# Nanobody interface with an AbiEi antitoxin domain protein

The target was a bacterial AbiEi antitoxin C-terminal domain-containing protein.

Target sequence: MSTAQNVREHVERNPVRRFISPASIPGSRRAVDCEMSRLAAAGEVVRVRKGLYWKGPKTRAGMPLPRPSEVALEIAGLGSGPSGLSAAQSLGLSTQVPAIEQVAVAGRVPAPIVGVRFVSRSIERRIAGLHPVEVALLEVLRAGPGVVEAPWSDVAGAARRLAESGAIRPELLAQQLARDYHVAARGRFDELGLDQAVRA

Starting nanobody: QVQLQESGGGLVQPGGSLRLSCAASGTTKILYFMGWYRQAPGKERELVASIFSGGFTSYAESVEGRFTISRDNVKNTLYLQMNSLKPEDTAMYYCRDIIRGSWGQGTQVTVSS

A model of the two together, with the target as the first chain:
Amino acid sequence: MSTAQNVREHVERNPVRRFISPASIPGSRRAVDCEMSRLAAAGEVVRVRKGLYWKGPKTRAGMPLPRPSEVALEIAGLGSGPSGLSAAQSLGLSTQVPAIEQVAVAGRVPAPIVGVRFVSRSIERRIAGLHPVEVALLEVLRAGPGVVEAPWSDVAGAARRLAESGAIRPELLAQQLARDYHVAARGRFDELGLDQAVRA
Amino acid sequence: QVQLQESGGGLVQPGGSLRLSCAASGTTKILYFMGWYRQAPGKERELVASIFSGGFTSYAESVEGRFTISRDNVKNTLYLQMNSLKPEDTAMYYCRDIIRGSWGQGTQVTVSS
Repeated sequence: MSTAQNVREHVERNPVRRFISPASIPGSRRAVDCEMSRLAAAGEVVRVRKGLYWKGPKTRAGMPLPRPSEVALEIAGLGSGPSGLSAAQSLGLSTQVPAIEQVAVAGRVPAPIVGVRFVSRSIERRIAGLHPVEVALLEVLRAGPGVVEAPWSDVAGAARRLAESGAIRPELLAQQLARDYHVAARGRFDELGLDQAVRA
Repeated sequence: QVQLQESGGGLVQPGGSLRLSCAASGTTKILYFMGWYRQAPGKERELVASIFSGGFTSYAESVEGRFTISRDNVKNTLYLQMNSLKPEDTAMYYCRDIIRGSWGQGTQVTVSS
């Protein structure tokens, strides 16, 4: 089977609304890149940046680009998640849609992305393998009441349900906050009472 | 209270694929944080995959690379694409509005040779 055929089959099997990395496709780099360029010209994928493509839904106006935050998380990797108002929105604690999406990354800030503001956090978040929802919660606790539209007590209710469901790991989050040296965030986390919720 | 209805479960051979759907009704509010859970016989219900308002996704280690969560905000529908299925994936699968705590009724997935 030719490299071009392998590339076409890989793209066809890829789910809609998913990224494609040509590096993951077998074949010579020149042949894979050539076929990816052809598919992009044909409207089957969109080139987001060098080495990264997007398979979006086909529309009359073409294939829409992914949201800037989606690109940001794909590039930033493990231990990354929404920050500030974006974190609150992601947890259903605000209905506001920020003009600039905020993304917290574990360690070094990646190359700029239009529509995204990166903030750097401890590499320990990557090492611990924090889920994006865990990052979102830590970032809301760091930012404080100003980023939520609901009463602050709603944060505690949401966090409790996340812990009870297994979506967040309270002991791991406590360890991250201890290393973070952010006194307010640590205090707000302690007020959530998650250790009791998990064990009760 | 939001109403959640799962569908798409069934019997499949090892290595096969299924796509689960979860239709949400009974609310006009955006469901910002949704997840798929599963419960195998004699085990506790566990989070399998979750998706956030920003398109952020998360997966249990046991399904990473095999399962894909997605949502269609126009249809108000959550999906779970399950590939390379194994007998240990056999469970009742539930859709959940994680923030509000609402559950669906479940759909059975059975992976058997």

All structures and binding changes here came from computation, not experiment.

## CDR2 and its neighbouring loops

The first variant was S58Y in the nanobody's CDR2 (numbered sequentially along the chain), where serine grazed target H131 and P132. It was predicted to weaken binding relative to the starting design, which remained the baseline. No reliable pose emerged, perhaps because the ring was too bulky for this spot.

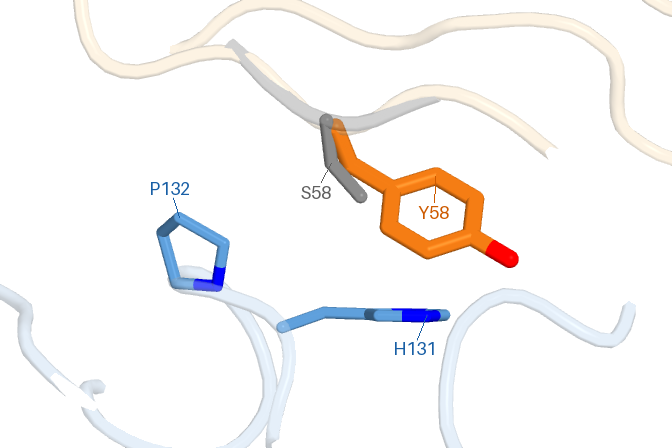
S58Y overlaid on the earlier pose near target H131 and P132, with the old side chain gray, the new one orange and target residues blue. These views use one predicted model apiece and draw its polar contacts as dashes; only those that persist from model to model count as bonds in the text.

I30V shortened a CDR1 residue with no lasting target contact. Predicted affinity stayed about level. Valine also made no stable contact, although binder S53 now rested against target S90.

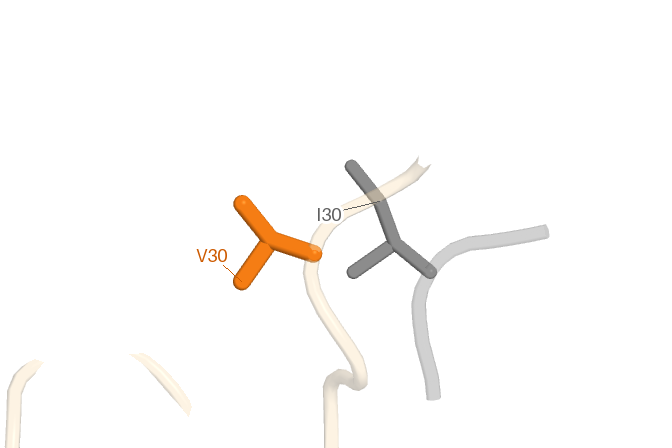
I30V, with no target residue near enough to draw.

F52Y+I98V changed a CDR2 phenylalanine lying against target P132 and V133 and a CDR3 isoleucine against target L162. The modelled interaction got weaker, and the pose was uncertain. Either a hydroxyl on a nonpolar surface or the loss of a methyl group could have been responsible.

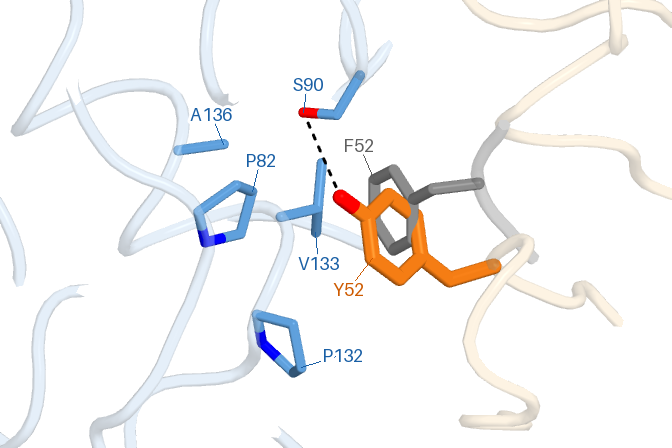
F52Y beside target P82, S90, P132, V133 and A136.

In CDR2, T57S replaced a threonine that only brushed target P132. Binding was predicted to change little. Serine kept no steady contact, suggesting that the original touch mattered little.

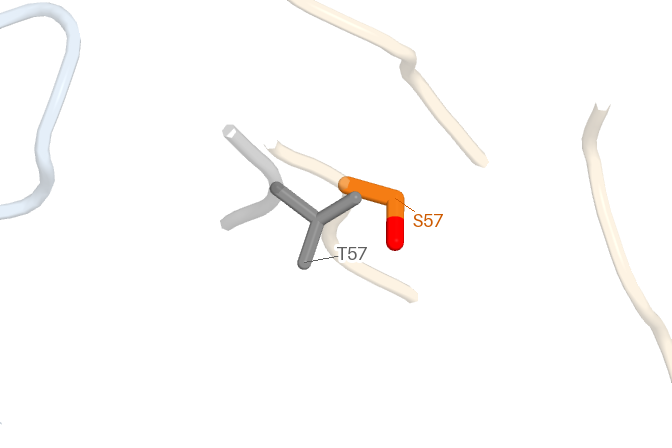
T57S, with no target residue in drawing range.

S58T added a methyl group to the serine at the edge of target H131 and P132. The modelled interaction was about as strong as before. Threonine sat against target V133, and binder S53 met target S90, so a small branch apparently fitted without adding much.

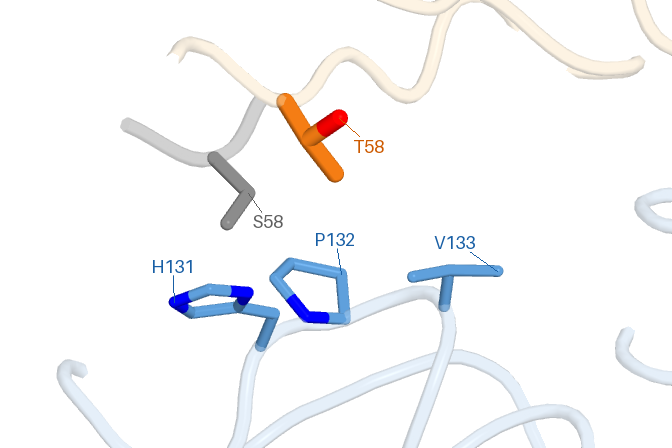
S58T next to target H131, P132 and V133.

R100Y removed a CDR3 arginine in marginal contact with target R161. Predicted affinity hardly moved. Tyrosine only skimmed target G92, and although one pairing of positive charges was gone, binder R71 now lay near target R67. None of these early mutations was kept.

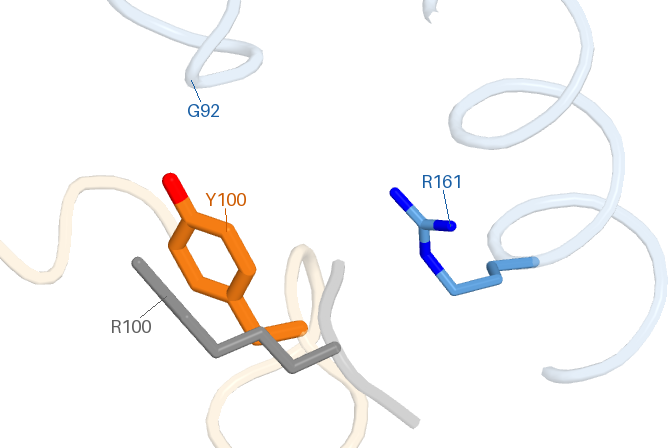
R100Y with target G92 and R161.

## Around target S90, L91 and H131

Y32L+F52L exchanged two aromatics for leucine: CDR1 Y32 had rested on target G92, and CDR2 F52 on target P132 and V133. The pair was predicted to strengthen binding greatly and became the baseline.

Binder L32 lightly touched target Q89, S90 and G92, while L52 kept the old partners and added target P82 and S90. Binder F56 also reached target G81 and V103, and framework Y37 hydrogen-bonded to the backbone of target S165. Smaller side chains may have let the surfaces settle closer, but neither mutation was tested alone.

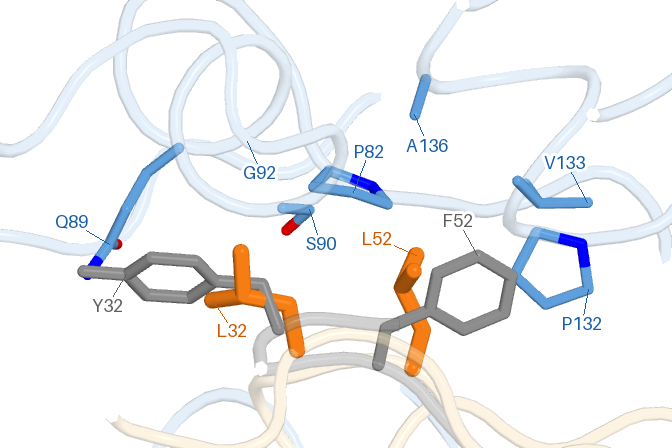
Y32L+F52L among target P82, Q89, S90, G92, P132, V133 and A136.

I99L reshaped a CDR3 residue that lay against target L91 and made a backbone hydrogen bond to target R161. Predicted affinity rose, and the mutation joined the baseline. Leucine preserved both contacts and also reached target L162. Moving the branch farther from the backbone probably helped it bridge the target's two leucines.

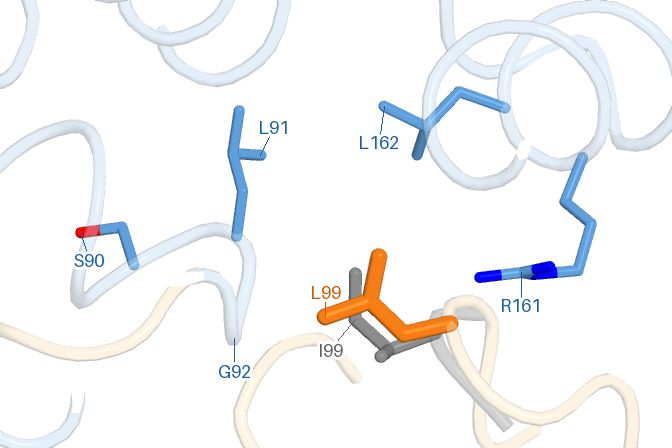
I99L near target L91, R161 and L162.

S58H put a ring on the serine that by now sat against target H131. The modelled interaction got weaker, so serine stayed. Histidine hydrogen-bonded to target H131 and binder Y59 met target R18, but binder L47 lost target A167 and binder L99 lost target L162. Together with the tyrosine result, this suggested that a ring here disturbed the wider fit.

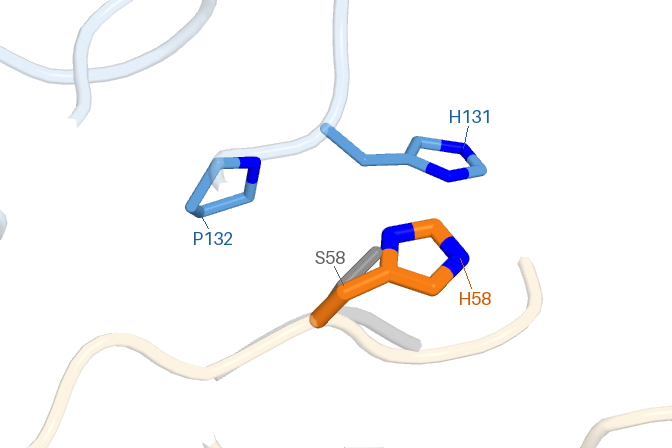
S58H beside target H131 and P132.

## Aromatic side chains and their surroundings

G55N+F56E altered adjacent CDR2 residues. G55 had grazed target S69 and E70, while F56 covered target S69, L73, G81, P82, V103 and P132. Predicted affinity fell steeply, and the pair was dropped. The complex could not be placed with confidence. Putting a charge on that largely nonpolar patch was a plausible cause, though losing the glycine may also have contributed.

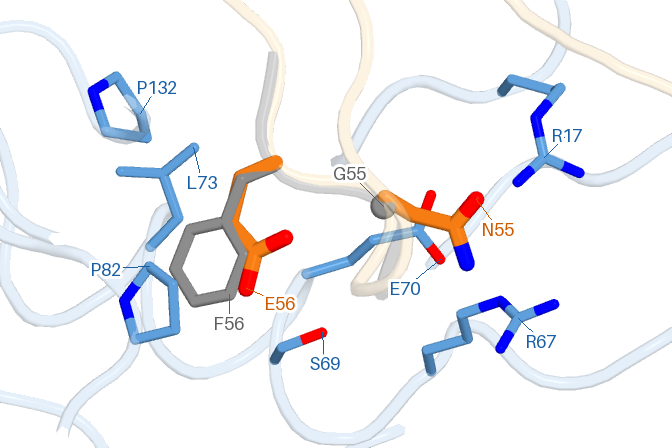
G55N+F56E overlaid on the earlier pose near target S69, E70, L73, P82 and P132.

F33H changed the CDR1 ring nestled against target V133, L162 and A167. This was predicted to weaken binding severely and was discarded. Histidine retained only target V133; its polar ring was probably a poor match for these hydrocarbon side chains.

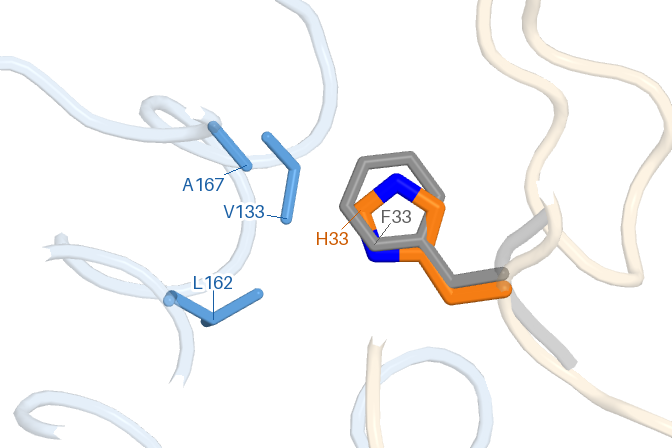
F33H facing target V133, L162 and A167.

F33W enlarged the same ring on target V133, L162 and A167. The modelled interaction got much weaker, leaving phenylalanine in the baseline. No dependable pose was found, possibly because the indole exceeded the available space.

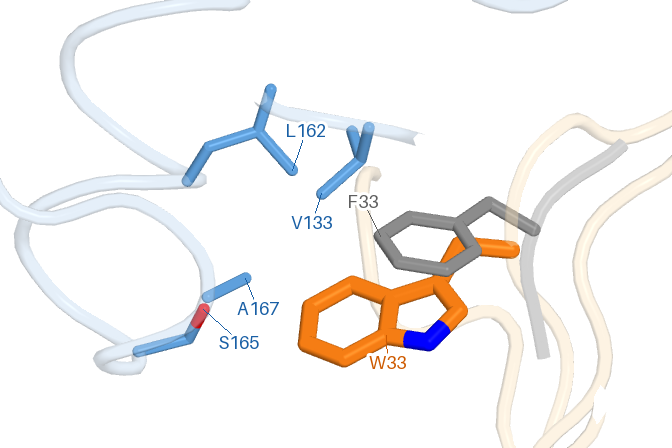
F33W with target V133, L162, S165 and A167.

F56W enlarged the CDR2 ring spanning the target patch around L73, P82 and V103. It was predicted to strengthen binding and was carried forward. Tryptophan kept every earlier partner and added target A72 and S80. The backbone of binder G55 gained a hydrogen bond to target S69, while binder T68 lost its packing against target R18. This broad patch evidently had room for more aromatic surface.

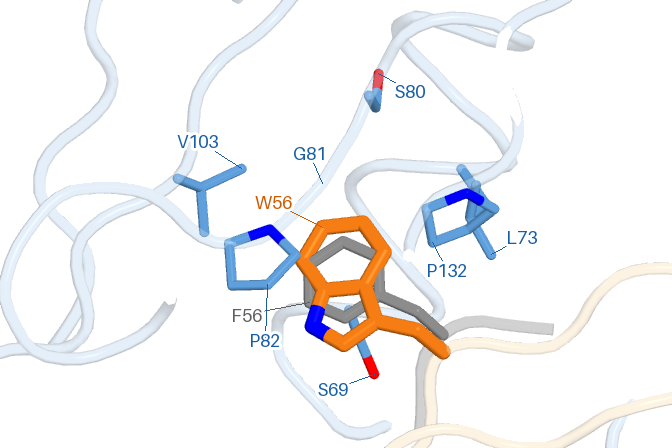
F56W against target S69, L73, S80, G81, P82, V103 and P132.

## The CDR2 turn and the facing CDR1 site

G54S gave a side chain to a glycine whose backbone hydrogen-bonded to target S69. Predicted affinity fell sharply, and glycine was retained. That bond survived, but binder L52 lost target P132, binder S53 lost target S90, and binder G55 lost its bond to target S69. The turn may have needed a backbone shape or close approach that glycine allows most easily.

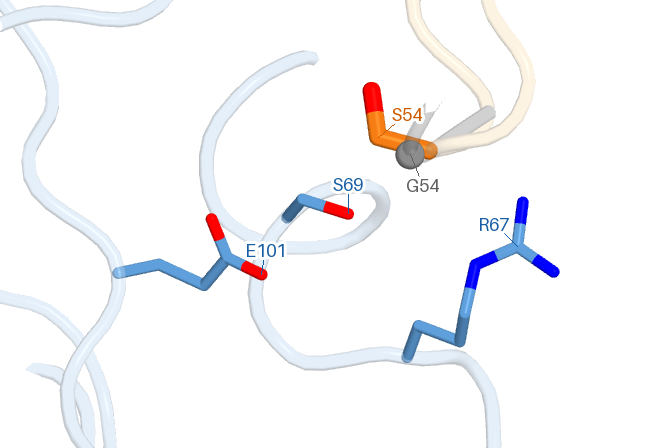
G54S near target R67, S69 and E101.

G55K replaced the next glycine, also bonded through its backbone to target S69. Binding was predicted to weaken, so the baseline stood. Lysine formed a salt bridge with target E101 and lay against target L73. However, the bonds from binder positions 54 and 55 to target S69 disappeared, and binder W56 lost target A72. The new charge pair apparently could not offset a disturbed turn.

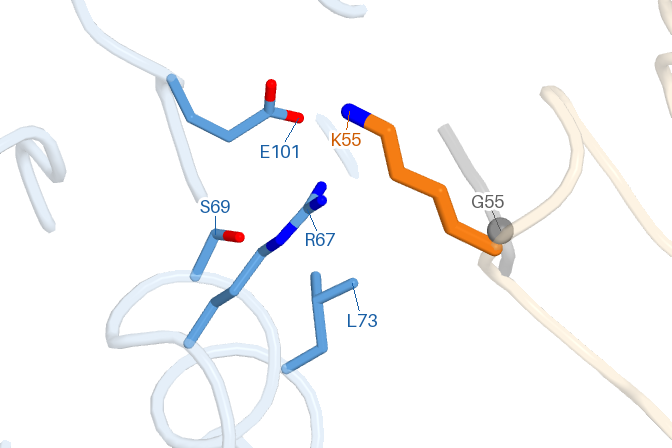
G55K with target R67, S69, L73 and E101.

F33V shrank the CDR1 side chain resting on target V133, L162 and A167. Predicted affinity was roughly unchanged, and the mutation was not adopted. Valine only brushed target S90 and L162, and binder L52 and S53 lost target S90, but binder I98 picked up target A167. That shift may have compensated; position 33 seemed to tolerate a smaller nonpolar group better than a polar or larger one.

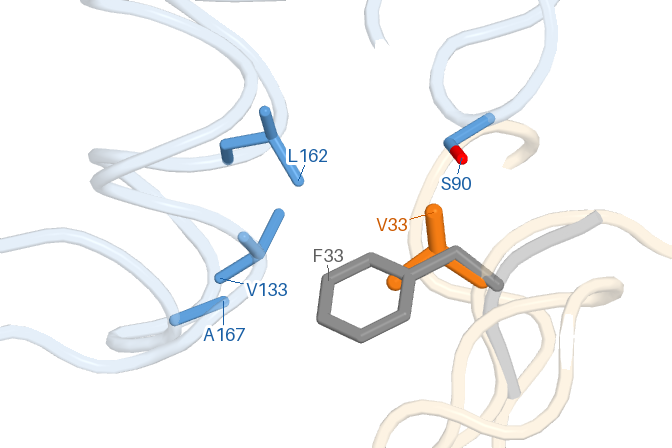
F33V beside target S90, V133, L162 and A167.

S53Q lengthened a CDR2 serine lying against target S90. The modelled interaction held about steady, and serine stayed. Glutamine kept that contact, while binder G55 lost its bond to target S69 and binder W56 lost target A72. Those two contacts alone therefore seemed unlikely to explain the lysine result.

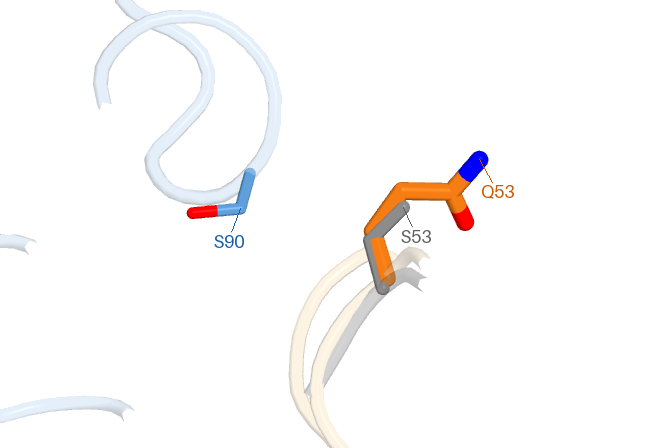
S53Q next to target S90.

S53T branched the same serine beside target S90. No clear change in binding was predicted, so the baseline was unaltered. Threonine maintained the contact, suggesting that this position accepted polar side chains of several sizes.

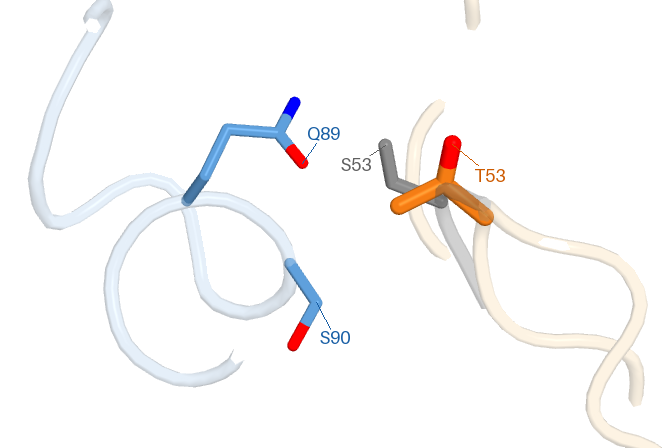
S53T with target Q89 and S90.

## The whole interface

The best design carried Y32L+F52L+F56W+I99L. Its interface was modelled confidently, and its predicted affinity was far above that of the starting nanobody.

Final nanobody: QVQLQESGGGLVQPGGSLRLSCAASGTTKILLFMGWYRQAPGKERELVASILSGGWTSYAESVEGRFTISRDNVKNTLYLQMNSLKPEDTAMYYCRDILRGSWGQGTQVTVSS

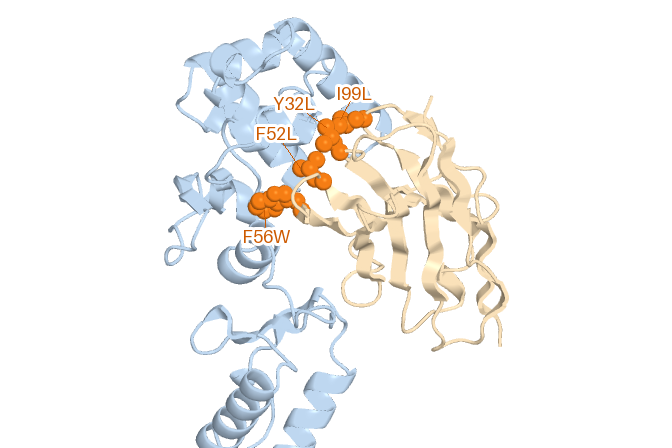
The final complex, with the target pale blue, the binder pale orange and side chains differing from the start as orange spheres.

The predictions favored nonpolar side chains sized to each site. Binder position 56 did best with tryptophan spread over target L73, P82, V103 and P132. Leucine suited binder position 99, bridging target L91 and L162, and leucines at binder positions 32 and 52 worked as a pair around target S90. Against target V133, L162 and A167, binder position 33 accepted phenylalanine or valine.

The models also favored glycines at binder positions 54 and 55, with their backbones bonded to target S69, and a small side chain at 58. Framework Y37 and L47, never varied, supported the interface at target S165 and A167. The substitutions tried at binder positions 30, 53, 57 and 100 made little difference.

The predictions argued against rings at binder position 58, histidine or tryptophan at 33, side chains on the CDR2 glycines and, less certainly, a charge at 56. A new hydrogen bond or salt bridge did not pay off when the surrounding fit suffered.